Substitutions in a minibinder against a succinylglutamate desuccinylase/aspartoacylase family protein

The target is a succinylglutamate desuccinylase/aspartoacylase family protein from Enterobacterales.

Target sequence: MRNLFAPSLINTASQPADPSLQVFIPAGGNLLSPGDGWFEPVVEIGDEVQAGDLAGWLHRLSEPEAIPQAIHFKVKGRVYSQRTFGATSQGNSLAVLVQNLSNKERS

Starting binder sequence: PRTVDVDGNTVDVTKEGDNLIITATDPNGNSLDENLRIPAAWTTVIYTIPLDDGRELEVTVTGVDTDDPEAEAEVRPAPQ

This is the structural model for those sequences.
Amino acid sequence: MRNLFAPSLINTASQPADPSLQVFIPAGGNLLSPGDGWFEPVVEIGDEVQAGDLAGWLHRLSEPEAIPQAIHFKVKGRVYSQRTFGATSQGNSLAVLVQNLSNKERS
Amino acid sequence: PRTVDVDGNTVDVTKEGDNLIITATDPNGNSLDENLRIPAAWTTVIYTIPLDDGRELEVTVTGVDTDDPEAEAEVRPAPQ
């Protein structure tokens, strides 16, 4: 069974005063849907990904037998949040990537 | 809710239940990005939004785990 509401499961590993409670979401890290349809994710929360990696498939509701549109990550990061399998509209967030704050500030 | 204006862009930060919502619009009122919805379990979130001119809108939200988060925003060149 998929964790369709796993924001709390993702965050159950976080504790007060834990450095992982601070996050950086890079440009392109909020991955947006290019259109209306239903989204089939292919990654899980916690996965490390690179730019160009497959994030999932967007299925157009009006053409269920058509090949779905591949959606790729734009930047590297760790999957923090992702849209569950289901309906989406153009511009909705499909996944949110995070990077370590120390890398942002030291680079 | 917090609203921050920077270089003509408007950033709104709110909490809905256990989630932090960040939205941004350009000077014409057009959405720069769809709302970011993340769990409000962190203390600090830095959200970076690319702009059409190659710069970045950087939103820093502190006190995310409190009842009254604070927000700051800055427009800066993209890192090399």

All structures and effects on binding described here are computed predictions, plausible at best, and none has been measured.

The first variant carries p.Thr48Asn. Binder Thr48, in strand 5, hydrogen-bonds to the backbone of target Ile25 through both its backbone and its side chain, and rests against target Pro26 and Ala27. The substitution is predicted to improve binding, and the variant becomes the working design. Asn48 keeps these contacts except the side-chain bond, while the binder shifts and brings its Glu56 against target Ala27. The gain may come from this altered seating.

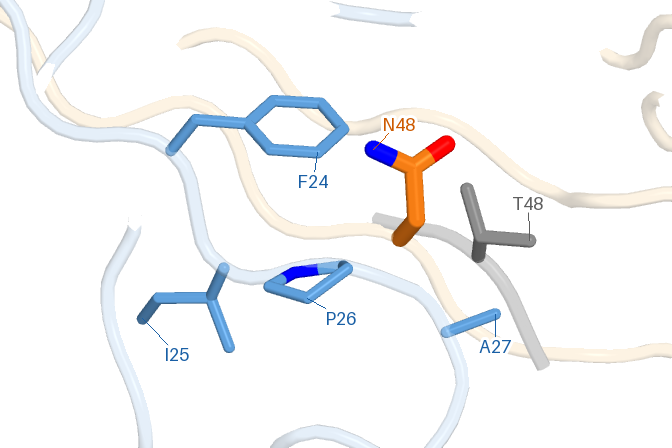
Binder p.Thr48Asn, with the old side chain in gray, the new one in orange and target Phe24 to Ala27 in blue. Each close-up shows one of several predicted models, with close polar atoms joined by dashes; only those that persist from model to model count as bonds in the text.

In p.Glu34Leu/p.Ile46Thr, the binder exchanges a loop glutamate lying against target Gly91 and Asn92, and a strand 5 isoleucine that touches target Phe24 and pairs with the backbone of Val23 and Ile25. The variant is predicted to bind far more weakly and is set aside. No reliable complex is obtained. Reduced hydrophobic contact with target Phe24 is a plausible cause, but the two substitutions cannot be separated.

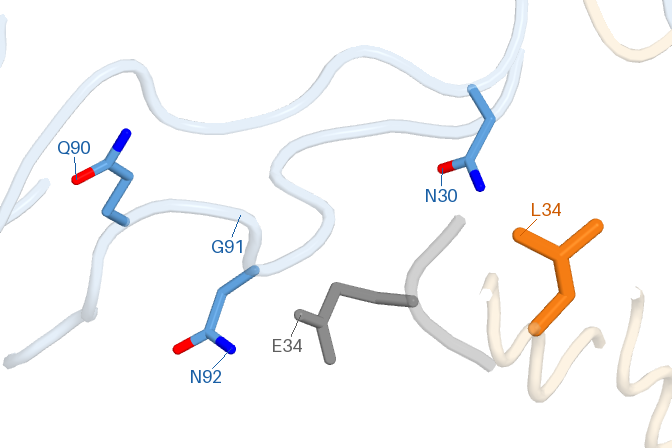
Binder p.Glu34Leu, overlaid on the earlier pose, near target Asn30, Gly91 and Asn92.

The substitution p.Asn48Leu replaces the binder asparagine that pairs with target Ile25 and contacts Pro26 and Ala27. The predicted effect is negative, so Asn48 stays. Leucine retains the backbone pairing and the contact with target Ala27, but meets Phe24 in place of Pro26, and the shifted binder loses its Glu56 contact with Ala27. The more hydrophobic side chain may draw the strand into a less favorable position.

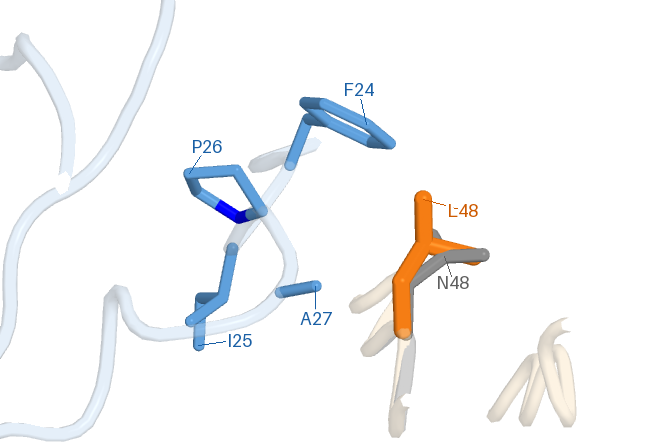
Binder p.Asn48Leu beside target Phe24 to Ala27, with the old binder overlaid on the new pose.

The variant p.Thr44Val/p.Glu56Asp alters binder Thr44, which touches target Gln22 and pairs with Val23, and binder Glu56, which reaches target Ala27 from strand 6. The pair is predicted to be harmless but offers no clear gain, and is not retained. Val44 adds a backbone bond to target Leu21 and binder Trp42 now touches Gln22, whereas the shorter Asp56 only grazes Ala27. These small changes may cancel, or may simply matter little.

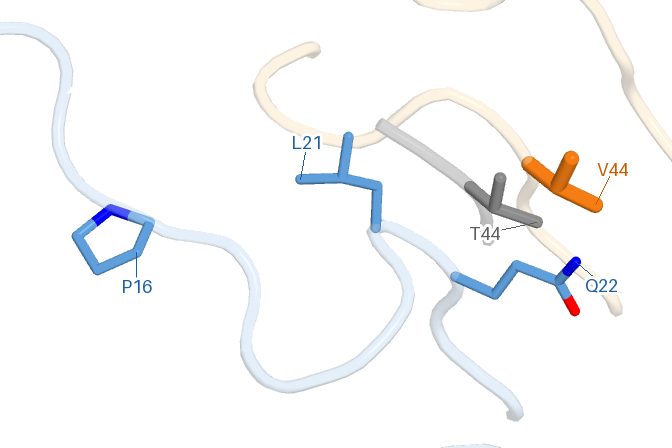
Binder p.Thr44Val with target Pro16, Leu21 and Gln22.

Binder Val45, changed in p.Val45Ser, sits in strand 5 against target Val23. The variant is a much poorer predicted binder, and valine is kept. The binder can no longer be placed with confidence. A small, polar serine probably fails to cover the hydrophobic surface where the two strands meet, and it also favors strand conformations less than valine does.

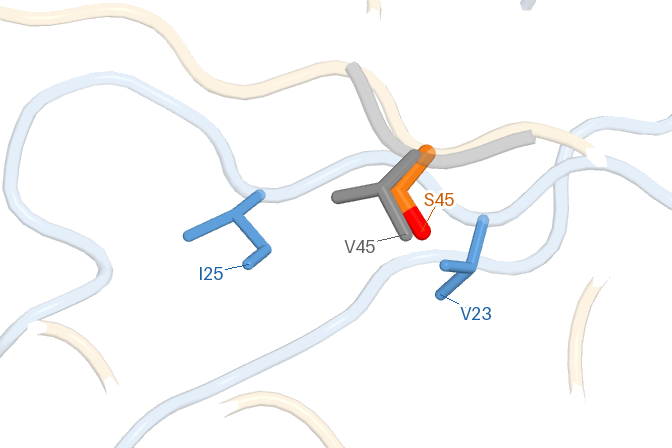
Binder p.Val45Ser, overlaid on the earlier pose, with target Val23 and Ile25.

In strand 4, p.Leu36Ser replaces a binder leucine that lies against target Ile25 and Val96. It is predicted to impair binding severely and is dropped. No well-defined binding mode remains, which suggests that the target's hydrophobic patch needs cover from strand 4 as well as strand 5.

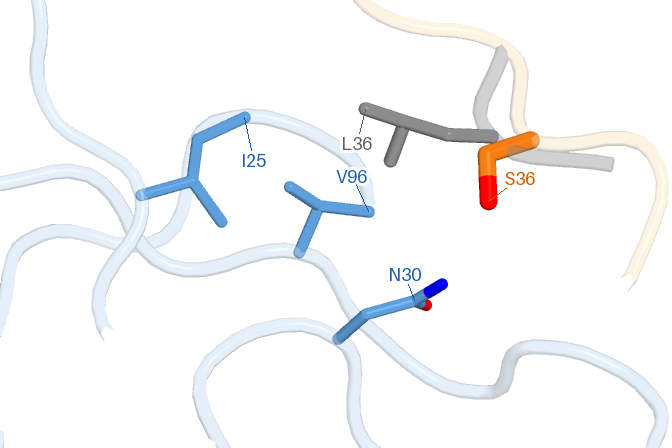
Binder p.Leu36Ser, overlaid on the earlier pose, with target Ile25, Asn30 and Val96.

The substitution p.Tyr47Ala removes a ring in binder strand 5 that contacts target Ile25 and Asn30 and hydrogen-bonds to the latter. The variant is predicted to bind more weakly and is not adopted. Ala47 still touches target Ile25 but cannot reach Asn30, which binder Asp33 now engages. Binder Asn48 also gains a bond to the Ile25 backbone. These new contacts apparently fall short of replacing the tyrosine.

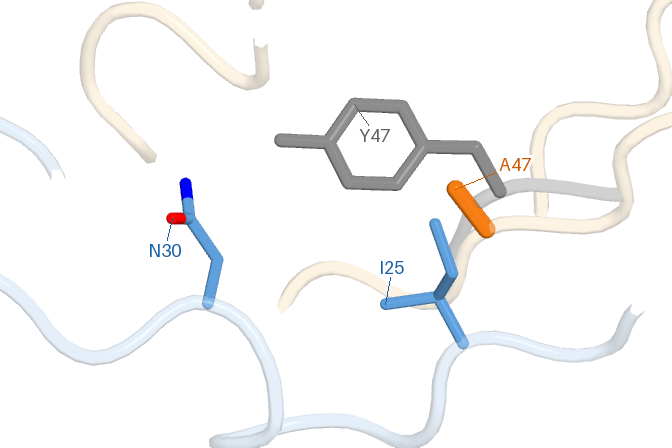
Binder p.Tyr47Ala with target Ile25 and Asn30.

In p.Tyr47Gln/p.Thr62Val, the same tyrosine is exchanged together with binder Thr62, a strand 6 residue without a consistent target contact. The predicted effect is strongly negative, and neither substitution is kept. The complex is too uncertain for contacts to be assigned. A polar amide may sit poorly against target Ile25, although a contribution from Val62 cannot be excluded.

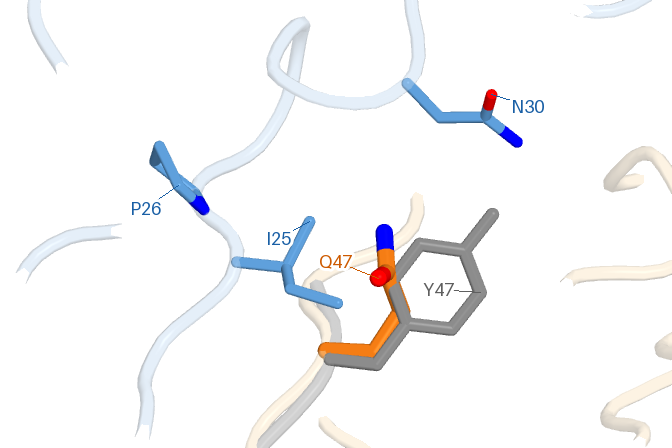
Binder p.Tyr47Gln, overlaid on the earlier pose, with target Ile25, Pro26 and Asn30.

The substitution p.Glu56Arg reverses the charge of the binder residue adjoining target Ala27. It is predicted to be very harmful, and Glu56 remains. No dependable pose emerges. Losing a contact with alanine hardly explains so large an effect, so the charge or bulk of arginine may be responsible.

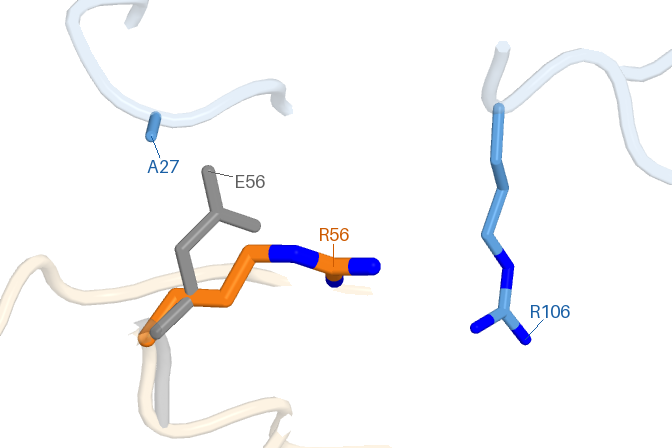
Binder p.Glu56Arg, overlaid on the earlier pose, with target Ala27 and Arg106.

With p.Tyr47Leu, an aliphatic side chain takes the place of the binder ring spanning target Ile25 and Asn30. This variant is a poorer predicted binder, and the working design is unchanged. Leu47 touches only target Ile25, binder Asp33 again bonds to target Asn30, and binder Leu36 loses contact with Ile25. Like alanine, leucine seems to fill only the nonpolar part of the tyrosine's role.

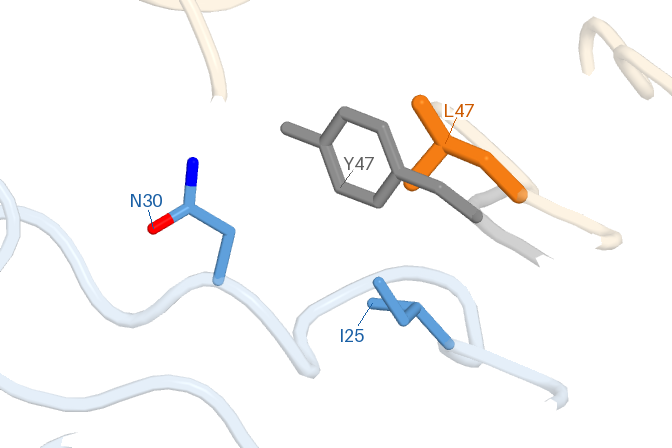
Binder p.Tyr47Leu with target Ile25 and Asn30.

The variant p.Tyr47Asn puts a short amide at that same site beside target Ile25 and Asn30. It is predicted to bind much more weakly and is discarded. It yields no credible complex. Both variants with an amide here lose their pose, whereas those with alanine or leucine keep one, suggesting that nonpolar contact with target Ile25 is the basic requirement and that reaching Asn30 adds to it.

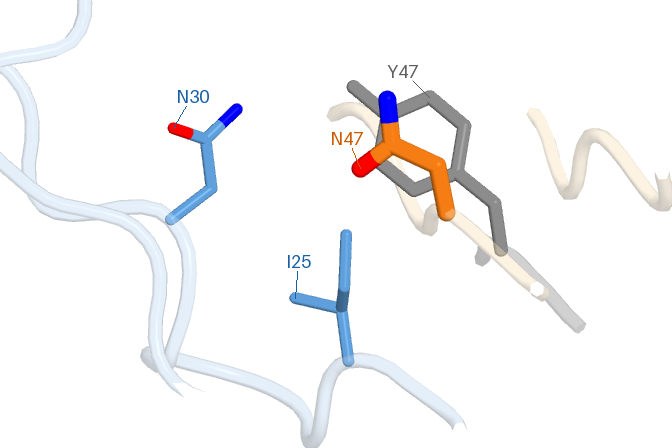
Binder p.Tyr47Asn, overlaid on the earlier pose, with target Ile25 and Asn30.

Two binder loop residues change in p.Trp42Met/p.Asp65Leu. Trp42 lies against target Leu21, Val23 and Tyr80 and hydrogen-bonds to Tyr80, while Asp65 has no lasting target contact. The variant is predicted to bind far more tightly and becomes the working design. Met42 touches the same target residues, and Leu65 remains without a steady partner. The binder shifts so that its Ile38 meets target Val96 and the backbones of its Pro39 and Ala41 bond to target Tyr80, while its Glu56 draws away from target Ala27. Flexible methionine may let the loop settle closer than the rigid indole does, but neither substitution is tested alone, so the credit belongs to the pair.

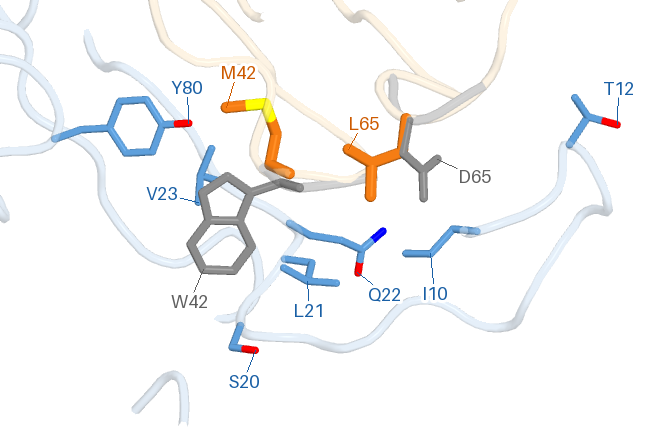
Binder p.Trp42Met/p.Asp65Leu with target residues including Leu21, Val23 and Tyr80.

In this working design, binder Glu58 in strand 6 forms a salt bridge with target Lys104, and p.Glu58Lys reverses its charge. The substitution is predicted to impair binding and is not carried forward. Lys58 only brushes target Glu105, and the bond from binder Ala41 to target Tyr80 disappears. The likely cause is the replacement of an attractive ion pair with like charges.

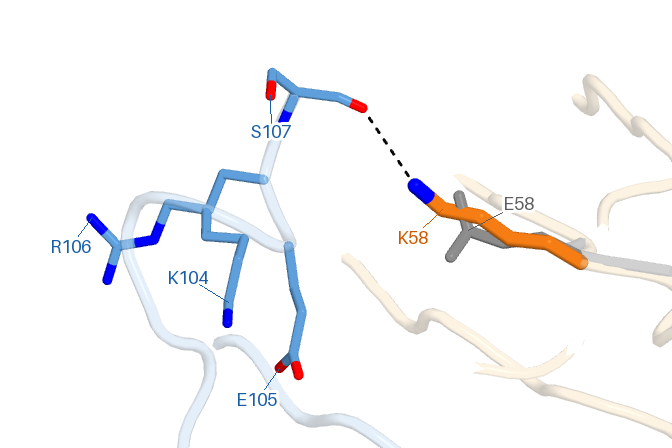
Binder p.Glu58Lys with target Lys104 to Ser107.

The substitution p.Glu56Met affects a binder glutamate that now scarcely reaches target Ala27. Its predicted effect is strongly negative, so glutamate is retained. Met56 finds no steady partner, and the pose shifts, parting binder Asn48 from target Pro26 and binder Pro50 from target Ala27. Binder Thr43 also loses its side-chain bond to the target Leu21 backbone. Since aspartate is tolerated alongside Val44 while arginine and methionine are not, negative charge may matter at position 56, although its direct contacts do not show why.

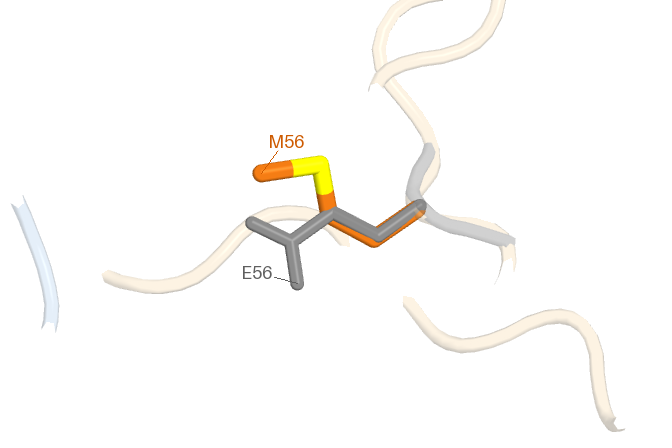
Binder p.Glu56Met, with the old binder overlaid on the new pose and no target residue close enough to draw.

The variant p.Ile46Trp/p.Thr60Trp introduces large rings into adjacent binder strands. Ile46 pairs with target Val23 and Ile25 and contacts Phe24, Leu101 and Lys104, whereas Thr60 makes no regular target contact. The result is a far poorer predicted binder, which is set aside. Trp46 preserves the backbone pairing and trades target Lys104 for Gln22, and Trp60 gains no stable contact. These modest changes do not explain the size of the effect, though crowding by either ring is possible.

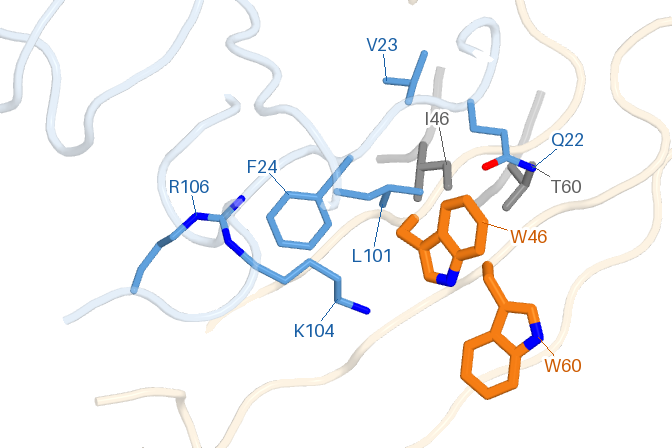
Binder p.Ile46Trp/p.Thr60Trp with target residues including Gln22, Phe24, Leu101 and Lys104.

In p.Thr44Glu/p.Asn48Thr, both substitutions fall in binder strand 5. Thr44 pairs with target Leu21 and Val23 and touches Gln22, while Asn48 pairs with target Ile25 and touches Pro26 and Ala27. The combination is predicted to be harmful and is not kept. Glu44 gains a hydrogen bond to target Gln22 but loses the backbone bond to Leu21, and Thr48 makes the same contacts as asparagine. The return to threonine may contribute, given the first variant, as may the shorter strand pairing.

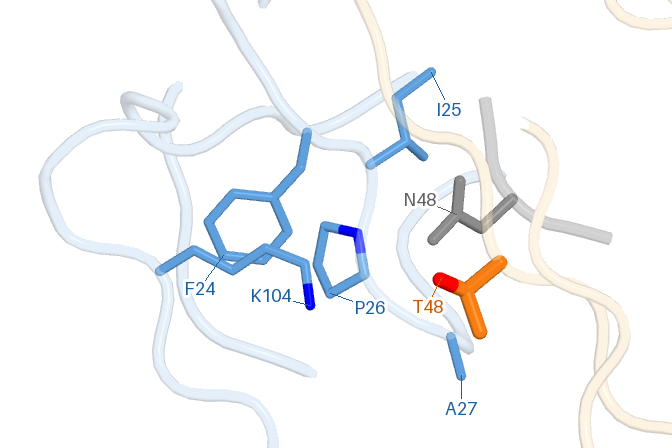
Binder p.Asn48Thr with target Phe24 to Ala27 and Lys104.

The best design overall carries p.Trp42Met/p.Thr48Asn/p.Asp65Leu. Its interface is modelled with confidence, and it is predicted to bind far more tightly than the starting design.

Final binder sequence: PRTVDVDGNTVDVTKEGDNLIITATDPNGNSLDENLRIPAAMTTVIYNIPLDDGRELEVTVTGVLTDDPEAEAEVRPAPQ

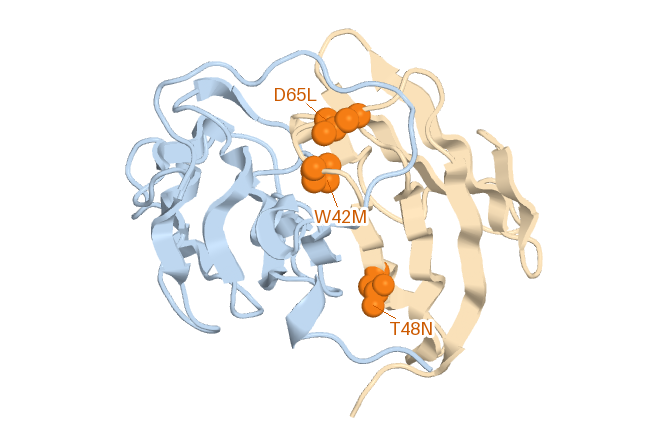
The whole final complex, with the target in pale blue, the binder in pale orange and the side chains that differ from the start as orange spheres.

Against this target, the predictions favor a binder whose residues 43 to 48 pair with the backbone of target Leu21 to Ile25, supported by hydrophobic side chains. Binder Leu36, Ile38 and Val45 cover the patch around target Val23, Ile25 and Val96, while binder Ile46 meets target Phe24 and Leu101. Tyrosine is preferred at binder position 47, where it both covers target Ile25 and bonds to Asn30, and asparagine is preferred at 48. Binder Met42, tested only with Leu65, is favored beside target Leu21, Val23 and Tyr80. Acidic residues are favored at binder positions 56 and 58, the latter facing target Lys104.

The predictions argue against serine at binder position 36 or 45, against small, aliphatic and especially amide side chains at 47, against leucine at 48, and against giving up the negative charge at 56 or reversing it at 58. Threonine and tryptophan at binder position 46 also appear unfavorable, although each is seen only alongside another substitution.